# Refining a minibinder against a clostridial thioester domain protein

The starting design is a 91-residue minibinder directed at a thioester domain-containing protein from an uncultured Clostridium species.

Target sequence: MNLKKYRRLISLFILFSTLLNCTFSAYAAAKVTIPEEIIVRTSKEKIDSVQYENYTLSANKINAEGRTEVVYCLEIDQGYPSGETFTRDYKLNEEIDGIITNGYPNISFEDLNLSSEDEAYFATQIAIWSCLEGYDISKIKSRNAAMVNAIKTIYSKGMAEGKEVKYGNVEYISPNESIQRVVVVFEKLYPPQEG

Starting binder sequence: MKFYKVRIFSLGRSYKRDAKRLVRVLKRKFGDEVKNAKIKEVEFEGEKFAQIDLKLSEDLVDKIAKKPGKVEIIRIGSRLYLVEIEEEEED

This is the structural model for those sequences.
Amino acid sequence: MNLKKYRRLISLFILFSTLLNCTFSAYAAAKVTIPEEIIVRTSKEKIDSVQYENYTLSANKINAEGRTEVVYCLEIDQGYPSGETFTRDYKLNEEIDGIITNGYPNISFEDLNLSSEDEAYFATQIAIWSCLEGYDISKIKSRNAAMVNAIKTIYSKGMAEGKEVKYGNVEYISPNESIQRVVVVFEKLYPPQEG
Amino acid sequence: MKFYKVRIFSLGRSYKRDAKRLVRVLKRKFGDEVKNAKIKEVEFEGEKFAQIDLKLSEDLVDKIAKKPGKVEIIRIGSRLYLVEIEEEEED
């Protein structure tokens, strides 16, 4: 075996493993203890849908059993959770933090000019997917103009440089590869203050 | 016009679907220049990962990474990728 051929791959693997181990320290800055395992379920009822080019983008509400933190889908093309146990995974996506801070739960549905918390959740979910999938936000269409405006507002503010980020996320993964990854949203603490 | 060989590695337990998502995102953002991207599975020392081979113009490389000739860890969307960039002969 020609070790020089694989020297870069060995370095890549070592560096990647080091970064994975470092992501766990970021979870200590959350306002709440971030559990190693959660049980994740999806509501059976669709909240809303919008059009993006030839696709219908729809979302159901996702919840972690026994918890009140908001949960978002990371993988639009995978199946919904239906009671699986998810395990905490690594995470370094600061772009989502900006979107979450500018959407639900930080911003009320009233301030987004929407009709319900479920609509605020939906708008935020679409903004997250737009970031992760590289959607052109101007191509999102709906008969509900307030929804389109909310999605664009959340996305534009969340992607802005220099924005203060008050919320973070922790990724969770199912052992079933057909089930989407999710994030649990948490409010950040800047260096915990000892009283 | 200057072109670069770009190799992107997706690692971890969801490496295959992360690679598929990356290619989909890149095609959406950069169009035809990346439409022929191919994903292949690679194994090294018992670990499986995905490799994506691309040939990109200098302008597109600058949007993905900062310097040719090095291996970098970059974030694209919600995932981390290892990127190797190698300068190619002028087209």

The binder's first helix presents Arg17, Arg21, Arg24 and Arg28 to an acidic patch formed by target Glu75, Asp77 and Glu133. Binder Phe9, Leu11 and Phe44 rest against the target's N-terminal helix, while binder Arg75, Ser78 and Leu80 lie against target Asn93, Leu132 and Leu92, respectively.

All structures and binding effects here are model predictions, and experiments might show otherwise. Each design makes replacements in the working design, the best binder so far, and is compared with it.

## The binder's sheet and first helix

Following Glu47Lys and Arg75Glu, the complex is predicted to be much more stable. Binder residue 47 makes no steady contact in either form. Residue 75 leaves target Asn93 and sits near target Glu95, a like charge, so these side chains do not readily explain the gain. The pose shifts, and the backbone of binder Ser78 gains a hydrogen bond to target Glu95. Both replacements enter the working design.

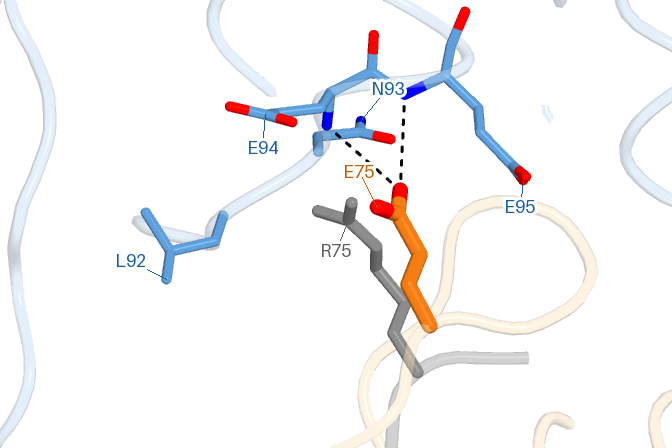
Arg75Glu near target Asn93, Glu94 and Glu95, with the old side chain gray, the new one orange and target residues blue. Throughout, dashed lines are the polar contacts of just the one model drawn; some don't hold up in repeat predictions, and the text doesn't count them.

Arg24Gln with Leu80Phe is a probable large impairment, and no reliable pose emerges. Neutral glutamine cannot keep the salt bridges from binder Arg24 to target Asp77 and Glu133, and phenylalanine may crowd target Leu92. Either change could be responsible.

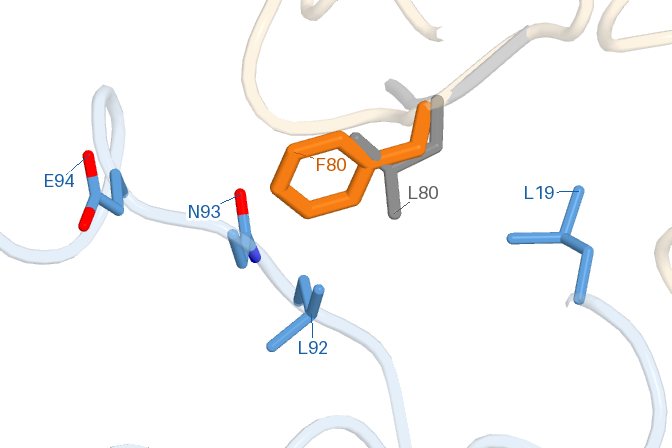
Leu80Phe laid onto the earlier pose, near target Leu19 and Leu92.

The Phe9Tyr, Arg21Thr form is predicted to grip the target far less tightly, and cannot be placed with confidence. Binder Phe9 has no steady contact in the working design, whereas Arg21 lies against target Glu133. Threonine may lack the reach and charge for this acidic surface.

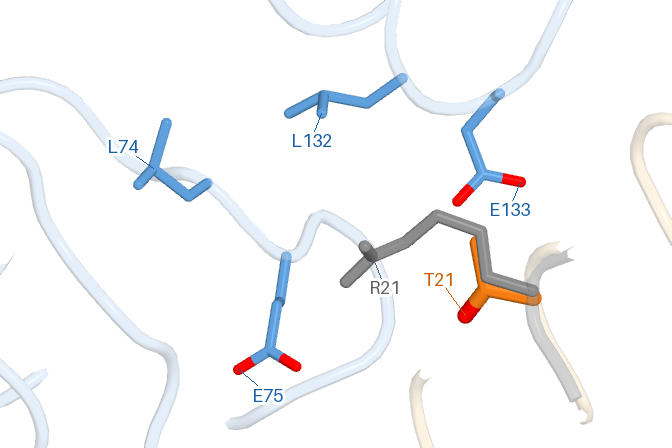
Arg21Thr laid onto the earlier pose, near target Glu75 and Glu133.

Adding Val25Ala and Ile85Met should make binding much weaker, and again the pose is uncertain. Alanine offers less surface than binder Val25 sets against target Glu133. Binder Ile85 has no steady target contact, though replacing it could affect the fold.

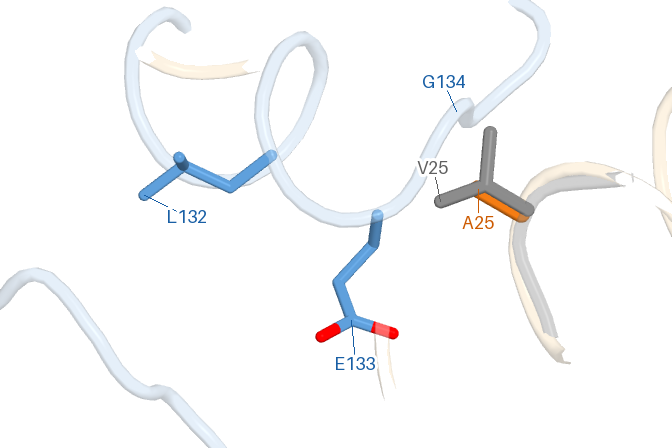
Val25Ala laid onto the earlier pose, near target Glu133 and Gly134.

Following Ser14Ala and Arg79Trp, predicted binding is essentially unaltered. The binder loses the hydrogen bond from Ser14 to target Arg181 and the salt bridge from Arg79 to target Glu171, and both new residues merely graze the target. In the shifted pose, binder Asp18 pairs with target Arg181, which also loses a like-charged neighbor; this may compensate. Neither replacement is kept.

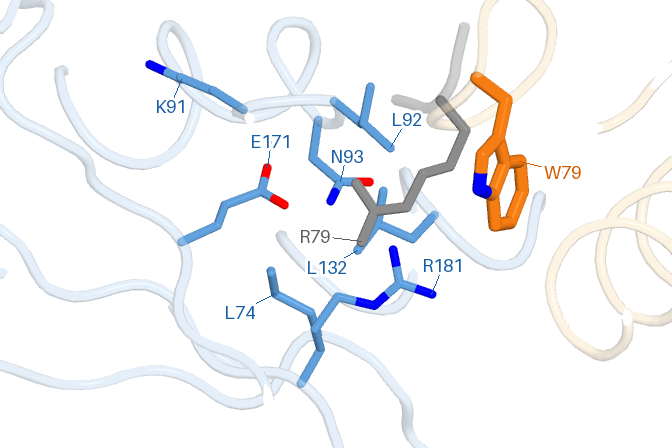
Arg79Trp near target Leu92, Glu171 and Arg181.

Between the working design and the Arg21Lys, Glu86Gln variant, predictions strongly favor the working design. The variant finds no dependable pose. Binder Glu86 has no steady target contact, and lysine retains the charge at 21, suggesting that arginine's broad guanidinium group may matter beside target Glu133.

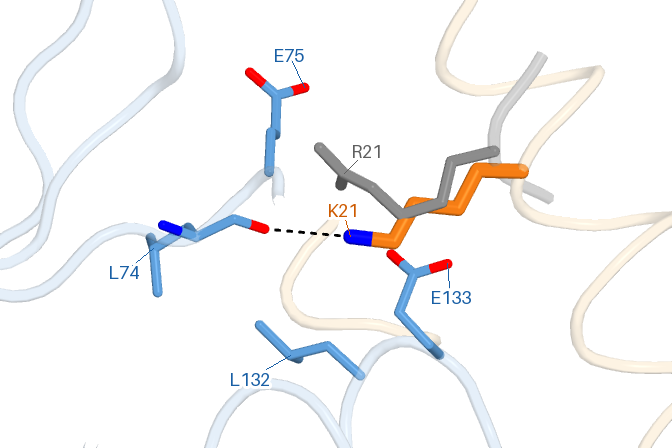
Arg21Lys near target Glu75, Leu132 and Glu133.

Following Glu75Gln and Glu84Ser, the complex is expected to be far less stable, with no convincing pose. Glutamine should relieve repulsion from target Glu95, but serine forfeits the salt bridge from binder Glu84 to target Arg8. Their effects cannot be separated.

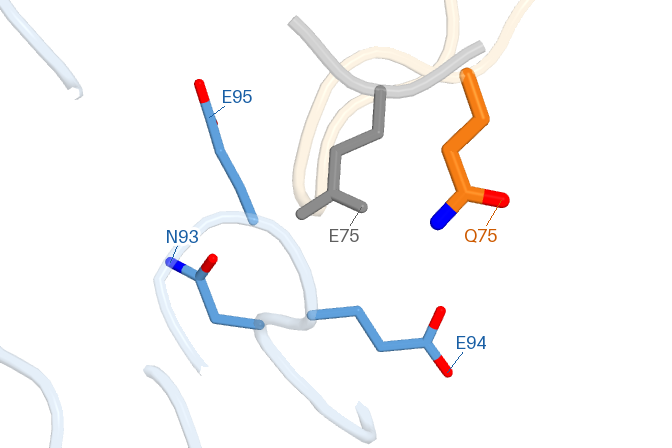
Glu75Gln near target Asn93, Glu94 and Glu95.

Phe9Val with Arg21Trp is a likely severe impairment, leaving the pose unresolved. Binder Phe9 has no steady contact to lose, while tryptophan puts a bulky, uncharged ring where Arg21 meets target Glu133, plausibly a poor fit.

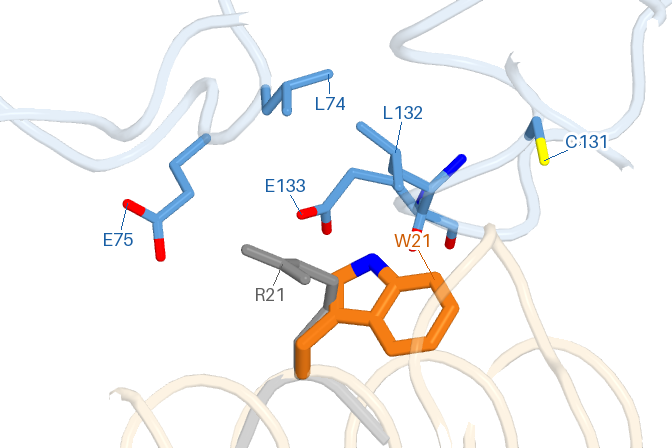
Arg21Trp laid onto the earlier pose, near target Glu75, Leu132 and Glu133.

## The loops and neighboring surfaces

The Ser14Tyr, Gly77Ala form is predicted to hold the target more tightly. Tyrosine trades serine's hydrogen bond to target Arg181 for packing against that residue and target Ile173. Alanine settles against target Leu132, which glycine only brushes. Both add contact surface, a plausible source of the gain, and the shifted pose pairs binder Asp18 with target Arg181. Both are carried forward.

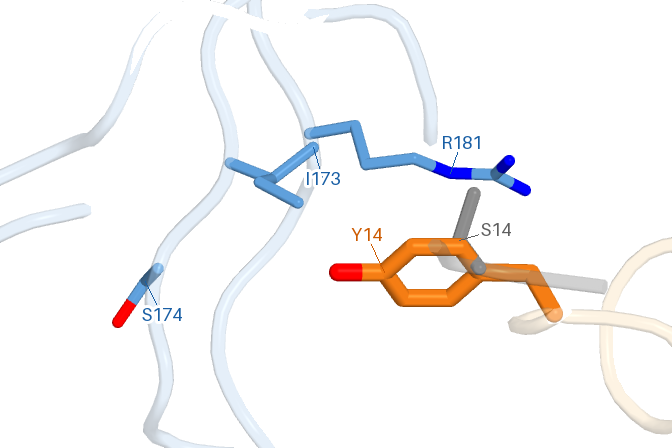
Ser14Tyr near target Ile173, Ser174 and Arg181.

Adding Gln51Ile and Leu82Ala should leave binding about the same. Binder residue 51 loses a marginal contact with target Tyr6, and residue 82 exchanges target Leu9 and Phe13 for Leu12. New packing elsewhere, including binder Leu11 against target Phe16, may offset the smaller side chain. The working design stands.

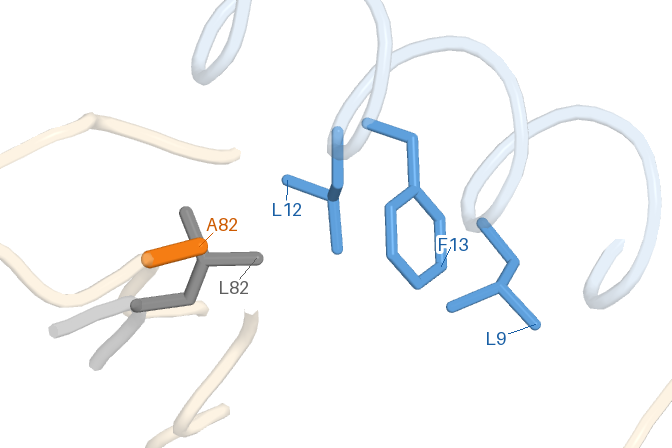
Leu82Ala near target Leu9, Leu12 and Phe13.

Following Gly12Val and Lys29Trp, predicted binding is reduced. Valine loses glycine's light touch on target Phe13. Tryptophan packs against target Gly134 and hydrogen-bonds to its backbone, where lysine scarcely reaches. However, binder Arg28, Phe44 and Leu80 each lose packing, which may outweigh that local gain.

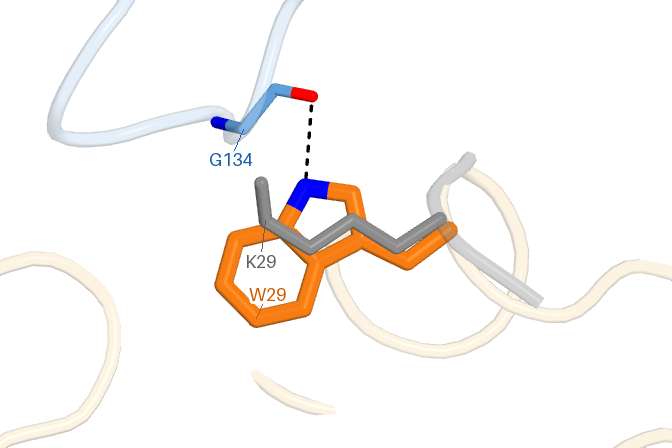
Lys29Trp beside target Gly134.

## The acidic patch and N-terminal helix

Of the working design and the Phe9Val, Arg21Leu variant, the working design is the better predicted binder. Binder Phe9 now packs against target Met1 and Tyr6, and valine loses both. Leucine rests on target Glu133, but its side chain cannot supply arginine's hydrogen bond to the backbone of target Leu132. Either loss could contribute.

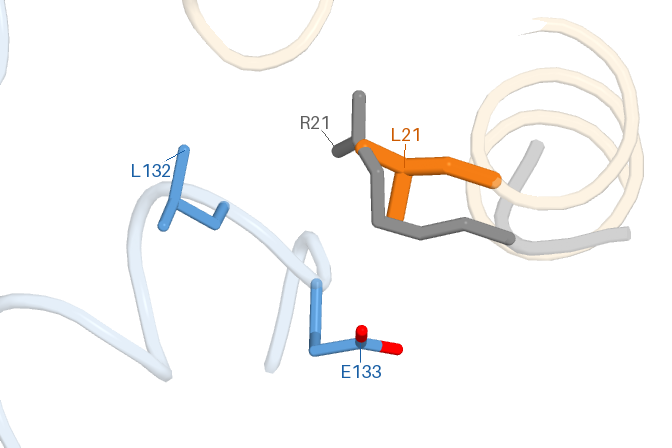
Arg21Leu near target Leu132 and Glu133.

Following Arg17Met and Arg21Lys, the modelled complex is much less stable. Methionine packs against target Glu75 and Gln78, but gives up the salt bridge to the former and hydrogen bonds to the backbone of target Glu177 and Ile179. In a shifted pose, lysine leaves target Leu132 for salt bridges with target Glu75 and Asp77. These new charge pairs apparently cannot replace the arginines' network.

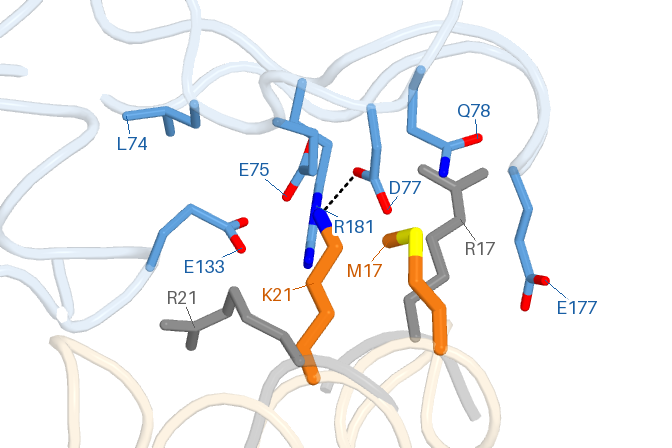
Arg17Met and Arg21Lys near target Glu75, Asp77, Gln78 and Glu177.

Arg21Asn with Glu45Leu is a probable major impairment. The short asparagine loses the bond to the backbone of target Leu132 and hardly reaches target Glu75. Leucine abandons the salt bridge from binder Glu45 to target Arg7. The pose shifts, perhaps because polar anchors disappear at separate sites.

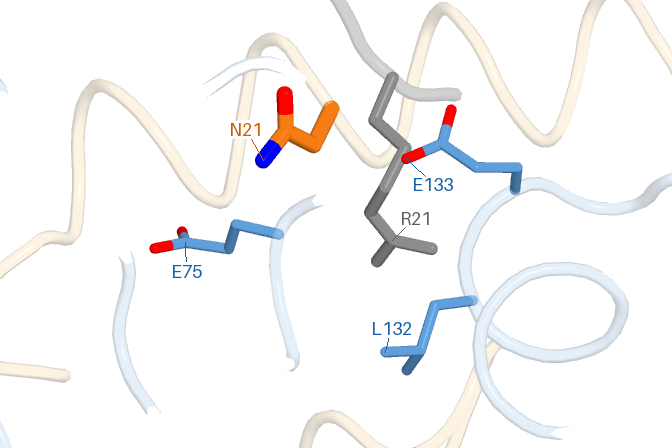
Arg21Asn near target Glu75, Leu132 and Glu133.

## The binder's hairpin around residue 78

The Lys47Glu, Ser78Gly form is expected to grip the target more tightly. Binder residue 47 returns to glutamate, packing against target Ile10 instead of Ile14. Glycine surrenders serine's side-chain contacts with target Glu95 and Ile96, but its backbone hydrogen-bonds to both target Asn93 and Glu95. Binder Glu75 also gains bonds to the backbone of target Glu94 and Glu95, suggesting a closer fit of the hairpin. Both replacements are kept.

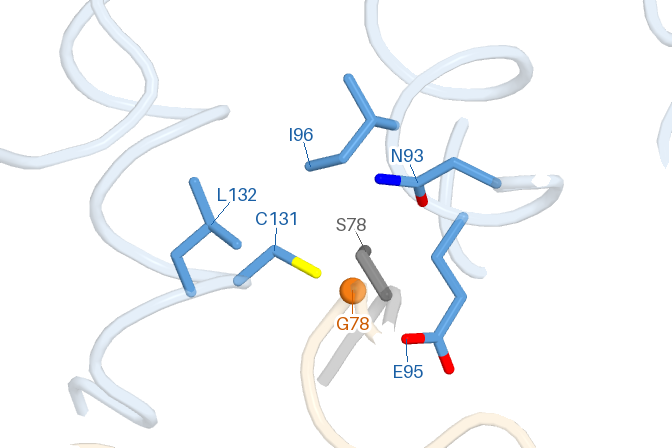
Ser78Gly near target Asn93, Glu95 and Ile96.

Adding Ala77Phe and Arg79Tyr should weaken binding greatly. Phenylalanine lies against target Gly134, losing alanine's backbone hydrogen bond to target Glu95. Tyrosine exchanges the salt bridge to target Glu171 for packing on target Leu132 and Arg181. Since tryptophan at 79 is tolerated in an earlier pairing, bulk at 77 is the likelier problem, though neither is tested alone.

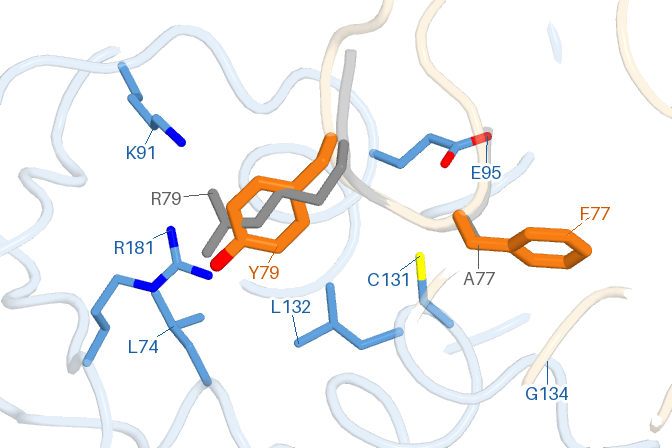
Ala77Phe and Arg79Tyr near target Glu95, Leu132, Gly134 and Arg181.

## What the target asks of a binder

The best design carries Ser14Tyr, Arg75Glu, Gly77Ala and Ser78Gly. It has a confidently modelled interface and is predicted to bind far better than the start.

Final binder sequence: MKFYKVRIFSLGRYYKRDAKRLVRVLKRKFGDEVKNAKIKEVEFEGEKFAQIDLKLSEDLVDKIAKKPGKVEIIEIAGRLYLVEIEEEEED

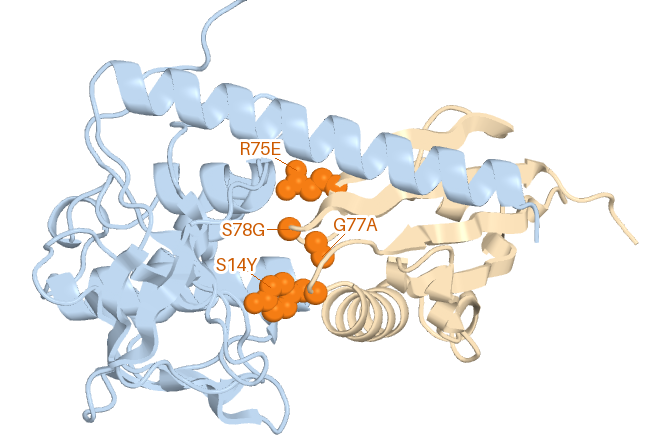
The final complex, with the target pale blue, the binder pale orange and side chains that differ from the start as orange spheres.

Because replacements come in pairs, individual preferences remain inferences. The predictions favor arginines at binder positions 17, 21, 24 and 28, facing the target's acidic patch and nearby backbone. Every design replacing Arg21 fares worse, even with lysine.

Against the target's N-terminal helix, they favor hydrophobic binder residues such as Phe9, Leu11 and Phe44, flanked by Glu45 and Glu84, which pair with target Arg7 and Lys5. Binder Tyr14 suits target Ile173 and Arg181. Beside target residues 93 to 95, they favor binder Glu75 despite the nearby acids, with small residues at 77 and 78 that allow backbone hydrogen bonding.

The changes to avoid, by these predictions, are stripping arginines from the binder's helix, removing its flanking glutamates and crowding the hairpin with a large ring at 77.